Design review of a minibinder against an OmpR/PhoB-type domain

The target was an OmpR/PhoB-type domain-containing protein from Niveispirillum, possibly a single domain of it: MSLSGTTSAASTSPQGSTGSSSPSALVRGDLHLRFDAGCVLWRGRAVPVTATELKMLHVLARTPGAAVGYRELYDLVHGPGFMAGKGKAGYRTNVRAFIKRIRRKFRDVDQGFDAIGNDPGTGYLWRV

The starting design was a 64-residue minibinder: QEEEEERRERREYALDILDILEFETFRILYIFEQAGDGDERAIARLREALRQLREIERELEAQQ

Computed backbone of the complex, before any changes:
């Protein structure tokens, strides 16, 4: 029985795990973002997102409870300096449409999804 | 110019409030439908309210 070969090198303490929370993933309650795989899980179920949608979820989820402004969300989607055709009128409508699409994708796997809220006058937030 | 911008900002704020109203109406509807014991008349009224809120939102956006 060679099972005693389990002397890990061992016996070194697994102390390294404390400071090694690498940003390869973000976990916020039921939300799991995997940046290296480009995937999202909600309550253990895959939510099919685009790369842009993943970026938007990251910005919202990294500061739960804190609003992210319309301009920041818009620039994330279209890049800094881009203006929608209507200028001042178009960018907030564009962001609202993106958020509604994200909400719908989550609701396809969890009909009660309610983690993305609006902060009037400001933008959107990840609810806590 | 300042007056027009202020009117735009009020409309945008109203659209944000409409987003919240649609969101909360959906949550109420979901609670009743999930439980399976919700009042069918209330559920029907909530569905109609949600439809109306979405229609108002589209109309306001079209005024831009």
């Amino acid at each position: 029985m060679s099972l005693s070969g389990t002397t890990s090198a061992a016996s070194t303490s697994p102390q390294g795990s404390t400071g090694s929370s690498s940003p390869s993933a973000l976990v916020r309650g039921d939300l799991h973002l995997r940046f290296d795989a480009g995937c999202v899980l909600w309550r253990g179920r895959a939510v099919p997102v685009t790369a842009t949608e993943l970026k938007m979820l990251h910005v919202l989820a990294r500061t739960p409870g804190a609003a992210v402004g319309y301009r920041e969300l818009y620039d994330l989607v279209h890049g800094p300096g881009f203006m929608a055709g209507k200028g001042k009128a178009g960018y907030r409508t564009n962001v609202r449409a993106f958020i509604k699409r994200i909400r719908r994708k989550f609701r396809d796997v969890d009909q009660g999804f309610d983690a993305i809220g609006n902060d009037p006058g400001t933008g959107y937030l990840w609810r806590v | 110019q300042e007056e027009e911008e202020e009117r735009r900002e009020r409309r945008e704020y109203a659209l944000d409030i409409l987003d919240i109203l649609e969101f909360e109406t959906f949550r109420i509807l979901y609670i009743f439908e999930q439980a399976g014991d919700g009042d069918e008349r209330a559920i029907a009224r909530l569905r109609e309210a949600l439809r109306q809120l979405r229609e108002i939102e589209r109309e306001l956006e079209a005024q831009q």

The site was rich in positive charge, with Arg92, Arg96, Lys100, Arg103 and Arg107 on the target's helical face. Beside them lay strand residues Ile116, Asn118 and Tyr124, and loops carrying Gln111, Gly112, Asp114, Pro120 and Arg127. The binder laid its first helix across this surface, with some support from the second. Residues numbered up to 64 below are the binder's, and those from 70 upward are the target's.

All structures and binding effects here were computed, and none was measured. Each step made one or two replacements in the reference, the best design up to that point.

Step 1. With isoleucine in place of Leu15 and phenylalanine in place of Tyr30, the predicted result was a loss in binding relative to the starting reference. Both first-helix positions kept their packing, 15 against target Arg96 and 30 against Gln111 and Gly112. Elsewhere, binder Asp19 took over a hydrogen bond to Asn118 from Asp16 but lost its salt bridge to Arg103. That may have contributed, though neither replacement could be singled out, and both were dropped.

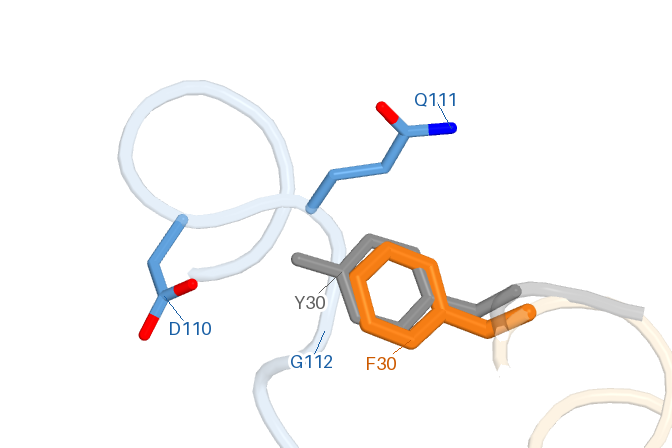
Phenylalanine (orange) in place of binder Tyr30 (gray), with target Asp110, Gln111 and Gly112 (blue). These views use one predicted model apiece and draw its polar contacts as dashes; the description keeps to bonds found in a majority of the models.

Step 2. Carrying methionine in place of Leu15 and valine in place of Ile20, the modelled complex appeared more stable than the reference. Met15 only grazed target Arg96, while Val20, in the middle of the first helix, rested on Asn118 as well as Pro120. Binder Phe23 also reached Gly117 and Arg127. A smaller side chain at 20 may have let the helix settle better, although the two effects were not separated. Both replacements entered the reference.

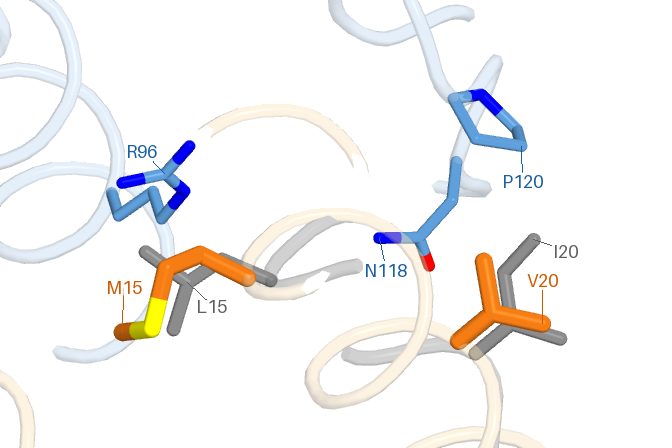
Valine in place of Ile20 and methionine in place of Leu15, with target Arg96, Asn118 and Pro120.

Step 3. Histidine in place of Asp16 moved predicted binding essentially nowhere. The aspartate had formed a salt bridge with target Arg96 and hydrogen bonds to Tyr70 and the Gly121 backbone. Histidine kept the Tyr70 bond, found the Asp119 backbone and lay against Thr122 and Gly123, while binder Glu61 paired with Arg96. One polar network apparently substituted for another, and Asp16 stayed.

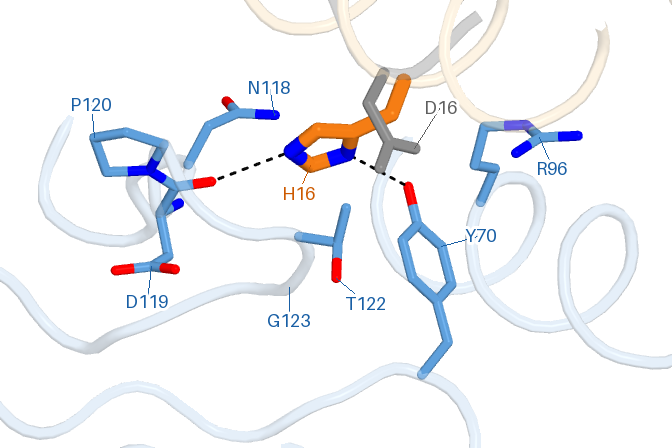
Histidine in place of Asp16, with target Tyr70, Arg96, Asp119, Thr122 and Gly123.

Step 4. Taken alone, glutamine in place of Arg27 was expected to bind the target less tightly than the reference. The arginine, further along the first helix, had formed a salt bridge with target Asp114 despite the like charge of Arg127 nearby. Glutamine still touched Asp114 but offered it no opposite charge, and binder Phe23 and Phe26 lost some packing. Positive charge seemed useful here, and Arg27 was retained.

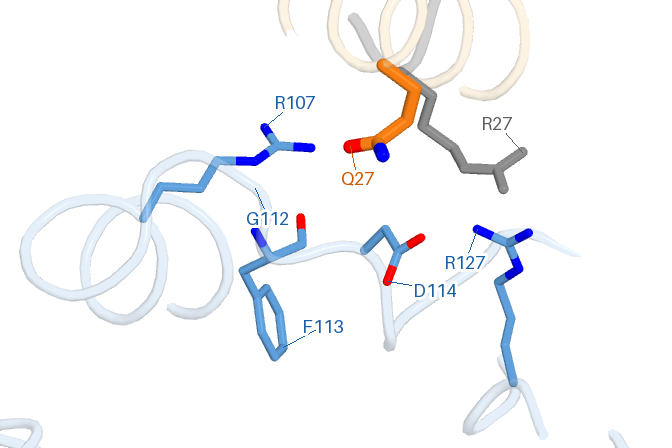
Glutamine in place of Arg27, with target Asp114 and Arg127.

Step 5. With tyrosine in place of Met15 and asparagine in place of Val20, the computed association was weaker than in the reference. Tyr15 leaned on target Arg96 and Asn20 kept valine's partners, Asn118 and Pro120, but binder Ile17 lost touch with Pro120. A polar amide may have suited the proline ring poorly, though the tyrosine could also have been responsible. Neither was kept.

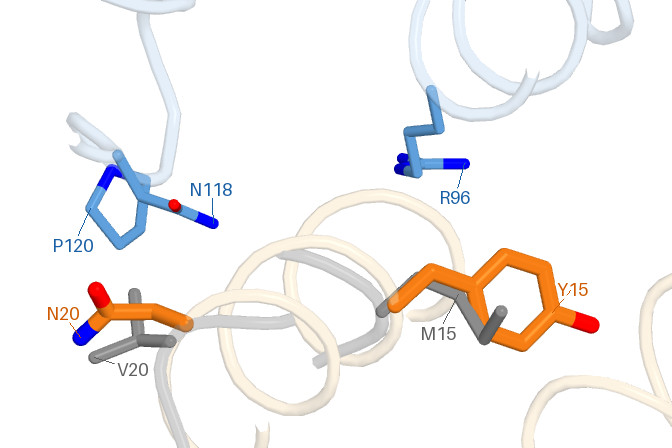
Asparagine in place of Val20 and tyrosine in place of Met15, with target Arg96, Asn118 and Pro120.

Step 6. For tyrosine in place of Phe26, the prediction was a gain in binding over the reference. Phenylalanine had lain against target Arg107 and Gly112. Tyrosine gave up Gly112 but stayed on Arg107 and added a hydrogen bond to the Gln111 backbone. Aromatic rings pair well with arginine, and the hydroxyl probably added an anchor on the neighbouring loop. Tyr26 was carried forward.

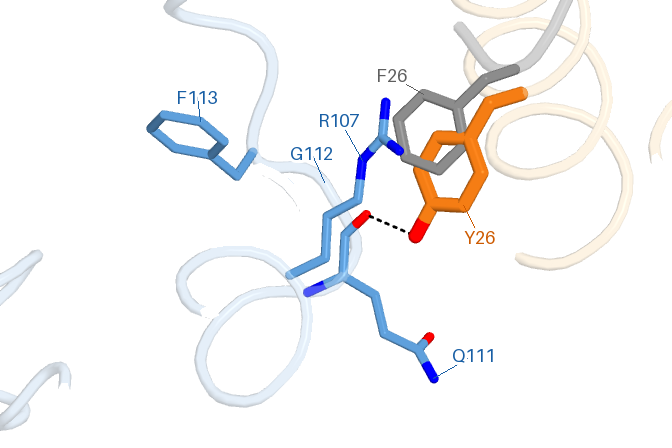
Tyrosine in place of Phe26, with target Arg107, Gln111 and Gly112.

Step 7. Carrying leucine in place of Gln34, the modelled complex appeared about as stable as the reference. The glutamine, late in the first helix, had only brushed target Gln111, and leucine found no lasting partner. The position seemed to lie beyond the useful interface, and Gln34 remained.

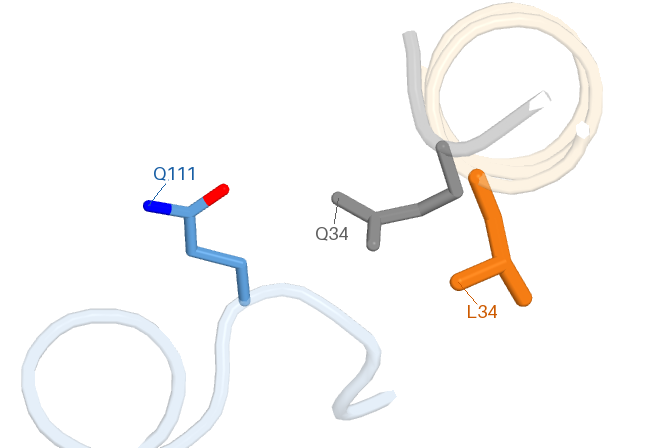
Leucine in place of Gln34, with target Gln111.

Step 8. Tryptophan in place of Met15, together with isoleucine in place of Arg27, pushed predicted binding sharply downward. Trp15 lay against target Arg96, and Ile27 touched Asp114 without a salt bridge. Binder Asp19 also lost its packing on Tyr124, and Glu61 its packing on Thr93. The missing charge echoed step 4, but the bulky tryptophan might have added to the cost. Both were discarded.

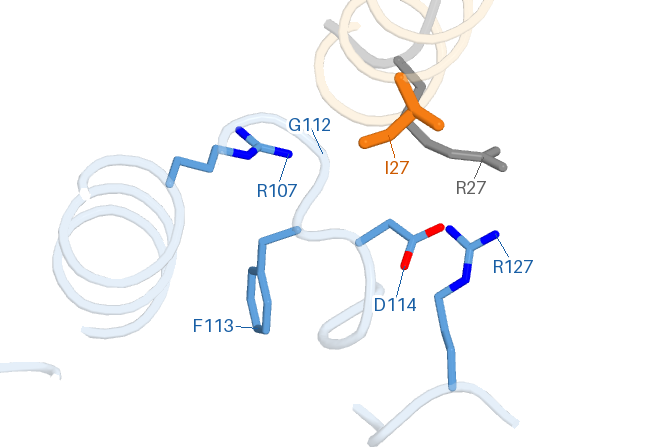
Isoleucine in place of Arg27, with target Asp114 and Arg127.

Step 9. On its own, leucine in place of Met15 was expected to bind about as tightly as the reference. In these models both side chains rested on target Arg96, and nothing else shifted. Since this undid half of step 2 at no evident cost, Val20 was the likelier source of that gain. Met15 was left in place.

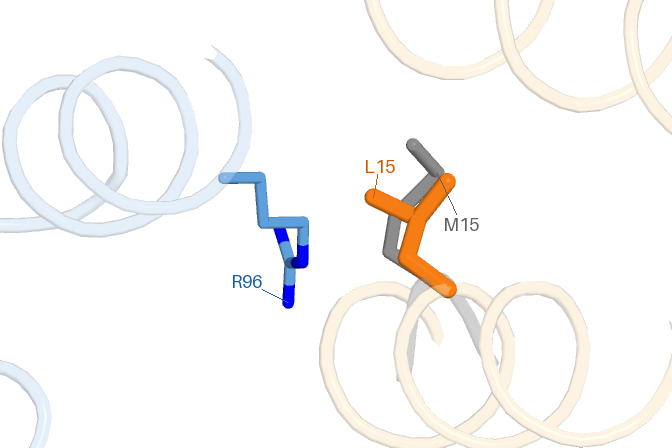
Leucine in place of Met15, with target Arg96.

Step 10. With aspartate in place of Tyr26, the computed association was far weaker than in the reference. Aspartate formed a salt bridge with target Arg107 but gave up the ring packing and the hydrogen bond to the Gln111 backbone. Further salt bridges, from binder Glu22 to Lys100 and Glu24 to Arg127, did not compensate. Exposed charge pairs compete with water, and were probably worth less than a ring covering the arginine. Tyr26 stayed.

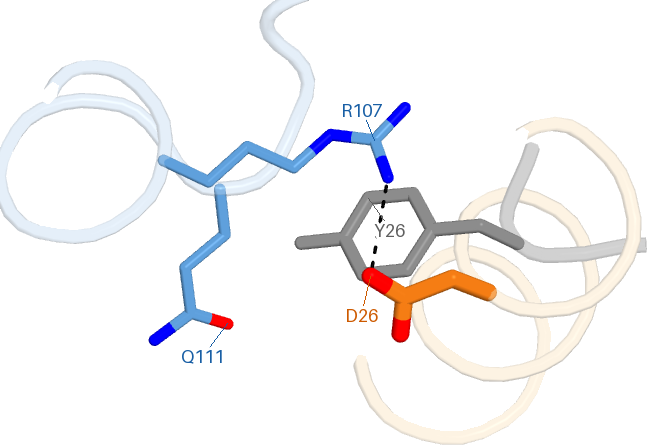
Aspartate in place of Tyr26, with target Arg107 and Gln111.

Step 11. For histidine in place of Tyr30 and isoleucine in place of Glu61, the predicted result was a gain over the reference. His30 met target Gln111 and Gly112 as tyrosine had. Ile61, near the end of the second helix, kept glutamate's packing on Thr93 but lost its salt bridge to Lys100. A nonpolar neighbour may have suited the threonine's methyl group, but the contacts did not clearly explain the gain. Both replacements were adopted.

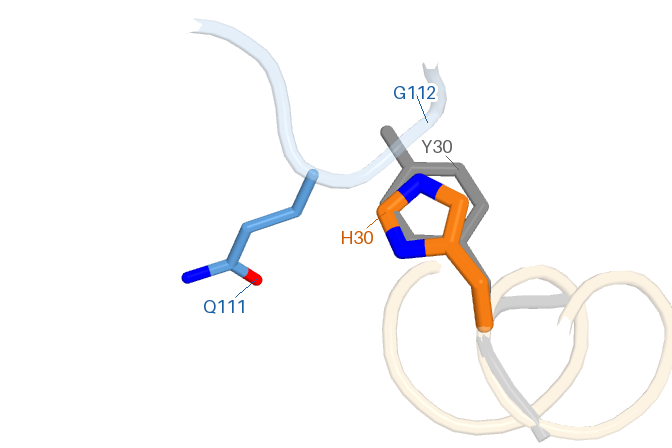
Histidine in place of Tyr30, with target Gln111 and Gly112.

Step 12. Carrying tyrosine in place of Asp19 and tyrosine in place of His30, the modelled complex appeared much less stable than the reference, and the binder could not be placed reliably. Asp19 had held a salt bridge to target Arg103 and a hydrogen bond to Tyr124 at the centre of the site. Because earlier references had accommodated Tyr30, the large neutral ring at 19 was the likelier cause. Neither change was kept.

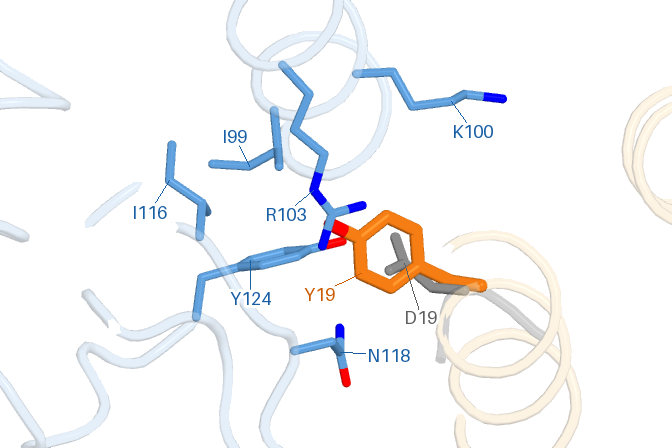
Tyrosine in place of Asp19, laid onto the earlier design's pose, with target Arg103, Asn118 and Tyr124.

Step 13. Lysine in place of Glu9, along with valine in place of Glu12, drove predicted binding steeply downward and left the binder's position uncertain. Early in the first helix, both glutamates had formed salt bridges with target Arg92, and Glu12 another with Arg96. Removing both acids and bringing a positive charge toward these arginines plausibly undid that end of the interface, though each replacement's share was unknown. The glutamates stayed.

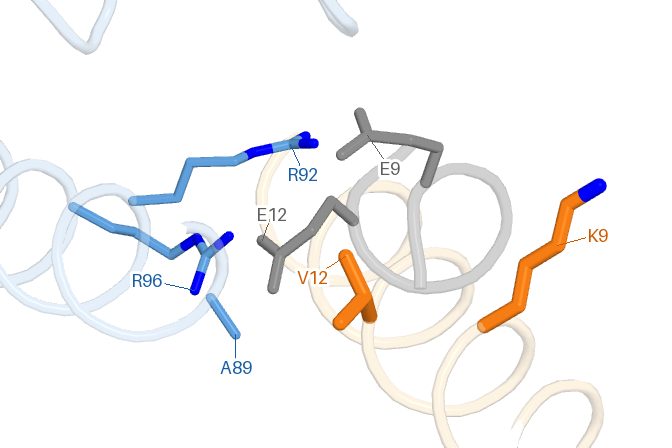
Valine in place of Glu12 and lysine in place of Glu9, with target Ala89, Arg92 and Arg96.

Step 14. The variant with isoleucine in place of Val20 and leucine in place of Arg27 was expected to bind far less tightly than the reference. Ile20 kept valine's contacts with target Asn118 and Pro120, while Leu27 touched Asp114 without pairing with its charge. A new hydrogen bond from binder His30 to the Gly112 backbone did not make up the difference. An uncharged residue at 27 again accompanied a loss, possibly compounded by the larger residue at 20. Both were dropped.

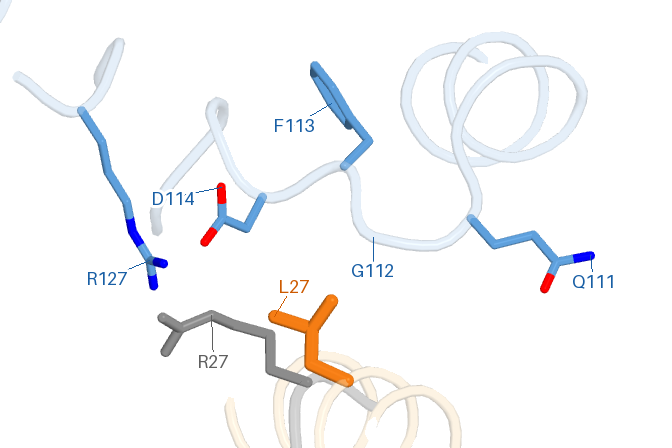
Leucine in place of Arg27, with target Asp114 and Arg127.

Step 15. With arginine in place of His30 and glutamine in place of Glu57, the computed association was about as strong as in the reference. Arg30 traded packing on target Gly112 for a hydrogen bond to Gln111. Gln57, on the second helix, lost the salt bridge to Lys100 and made no stable contact. The effects were either small or offsetting, and the reference stood.

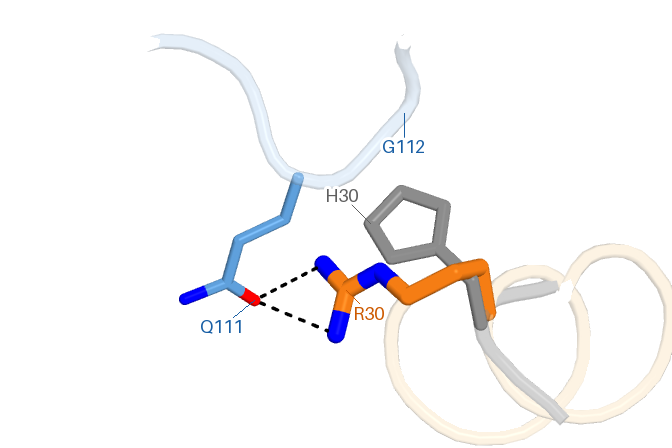
Arginine in place of His30, with target Gln111 and Gly112.

Step 16. For lysine in place of Arg27 and tyrosine in place of His30, the prediction was parity with the reference. Tyr30 kept histidine's contacts with target Gln111 and Gly112. Lys27 lay against Asp114 without a defined salt bridge, suggesting that nearby positive charge mattered more than that exact bond, unless the tyrosine masked a loss. Neither was adopted.

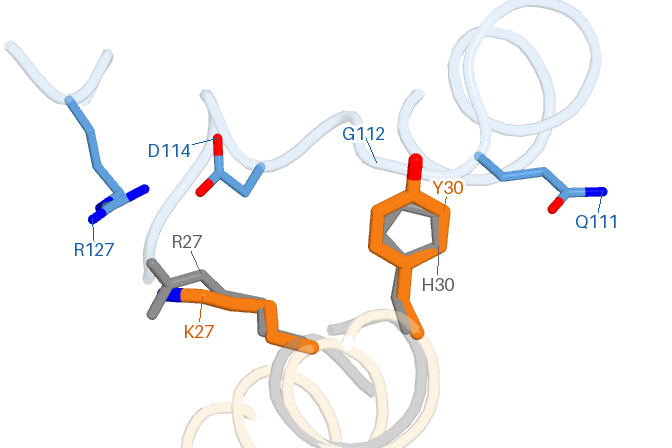
Lysine in place of Arg27 and tyrosine in place of His30, with target Gln111, Gly112, Asp114 and Arg127.

The best design overall came from step 11 and differed from the start at Met15, Val20, Tyr26, His30 and Ile61. It was predicted to bind far better than the starting design, with a confidently modelled interface.

Its sequence was: QEEEEERRERREYAMDILDVLEFETYRILHIFEQAGDGDERAIARLREALRQLREIERELIAQQ

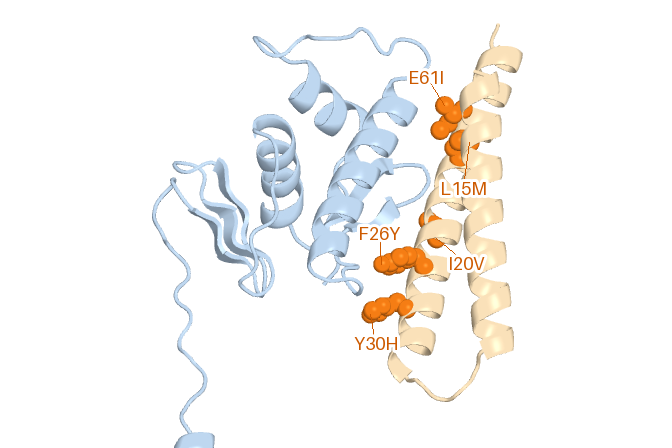
The whole final complex, with the target pale blue, the binder pale orange and the side chains that differ from the start as orange spheres.

The predictions favored a first helix matched to the target's charges: glutamates at 9 and 12 facing Arg92 and Arg96, aspartate at 19 facing Arg103 and Tyr124, and arginine or perhaps lysine at 27 beside Asp114. Between these, they favored a small nonpolar residue such as valine at 20, over Asn118 and Pro120, and tyrosine at 26, on Arg107 and bonded to the Gln111 backbone. Phe23 lay against Arg103 and Ile116 in the first and final designs, but was never varied.

Position 15 accepted leucine or methionine, 16 aspartate or histidine, and 30 apparently histidine, tyrosine or arginine, while 34 mattered little. Isoleucine at 61, against Thr93, was favored only as part of a pair. The predictions argued most directly against a neutral residue at 27 and aspartate in place of the ring at 26. On the evidence of paired replacements, they also disfavored a bulky ring at 19, aromatic residues at 15, and giving up the acids at 9 and 12.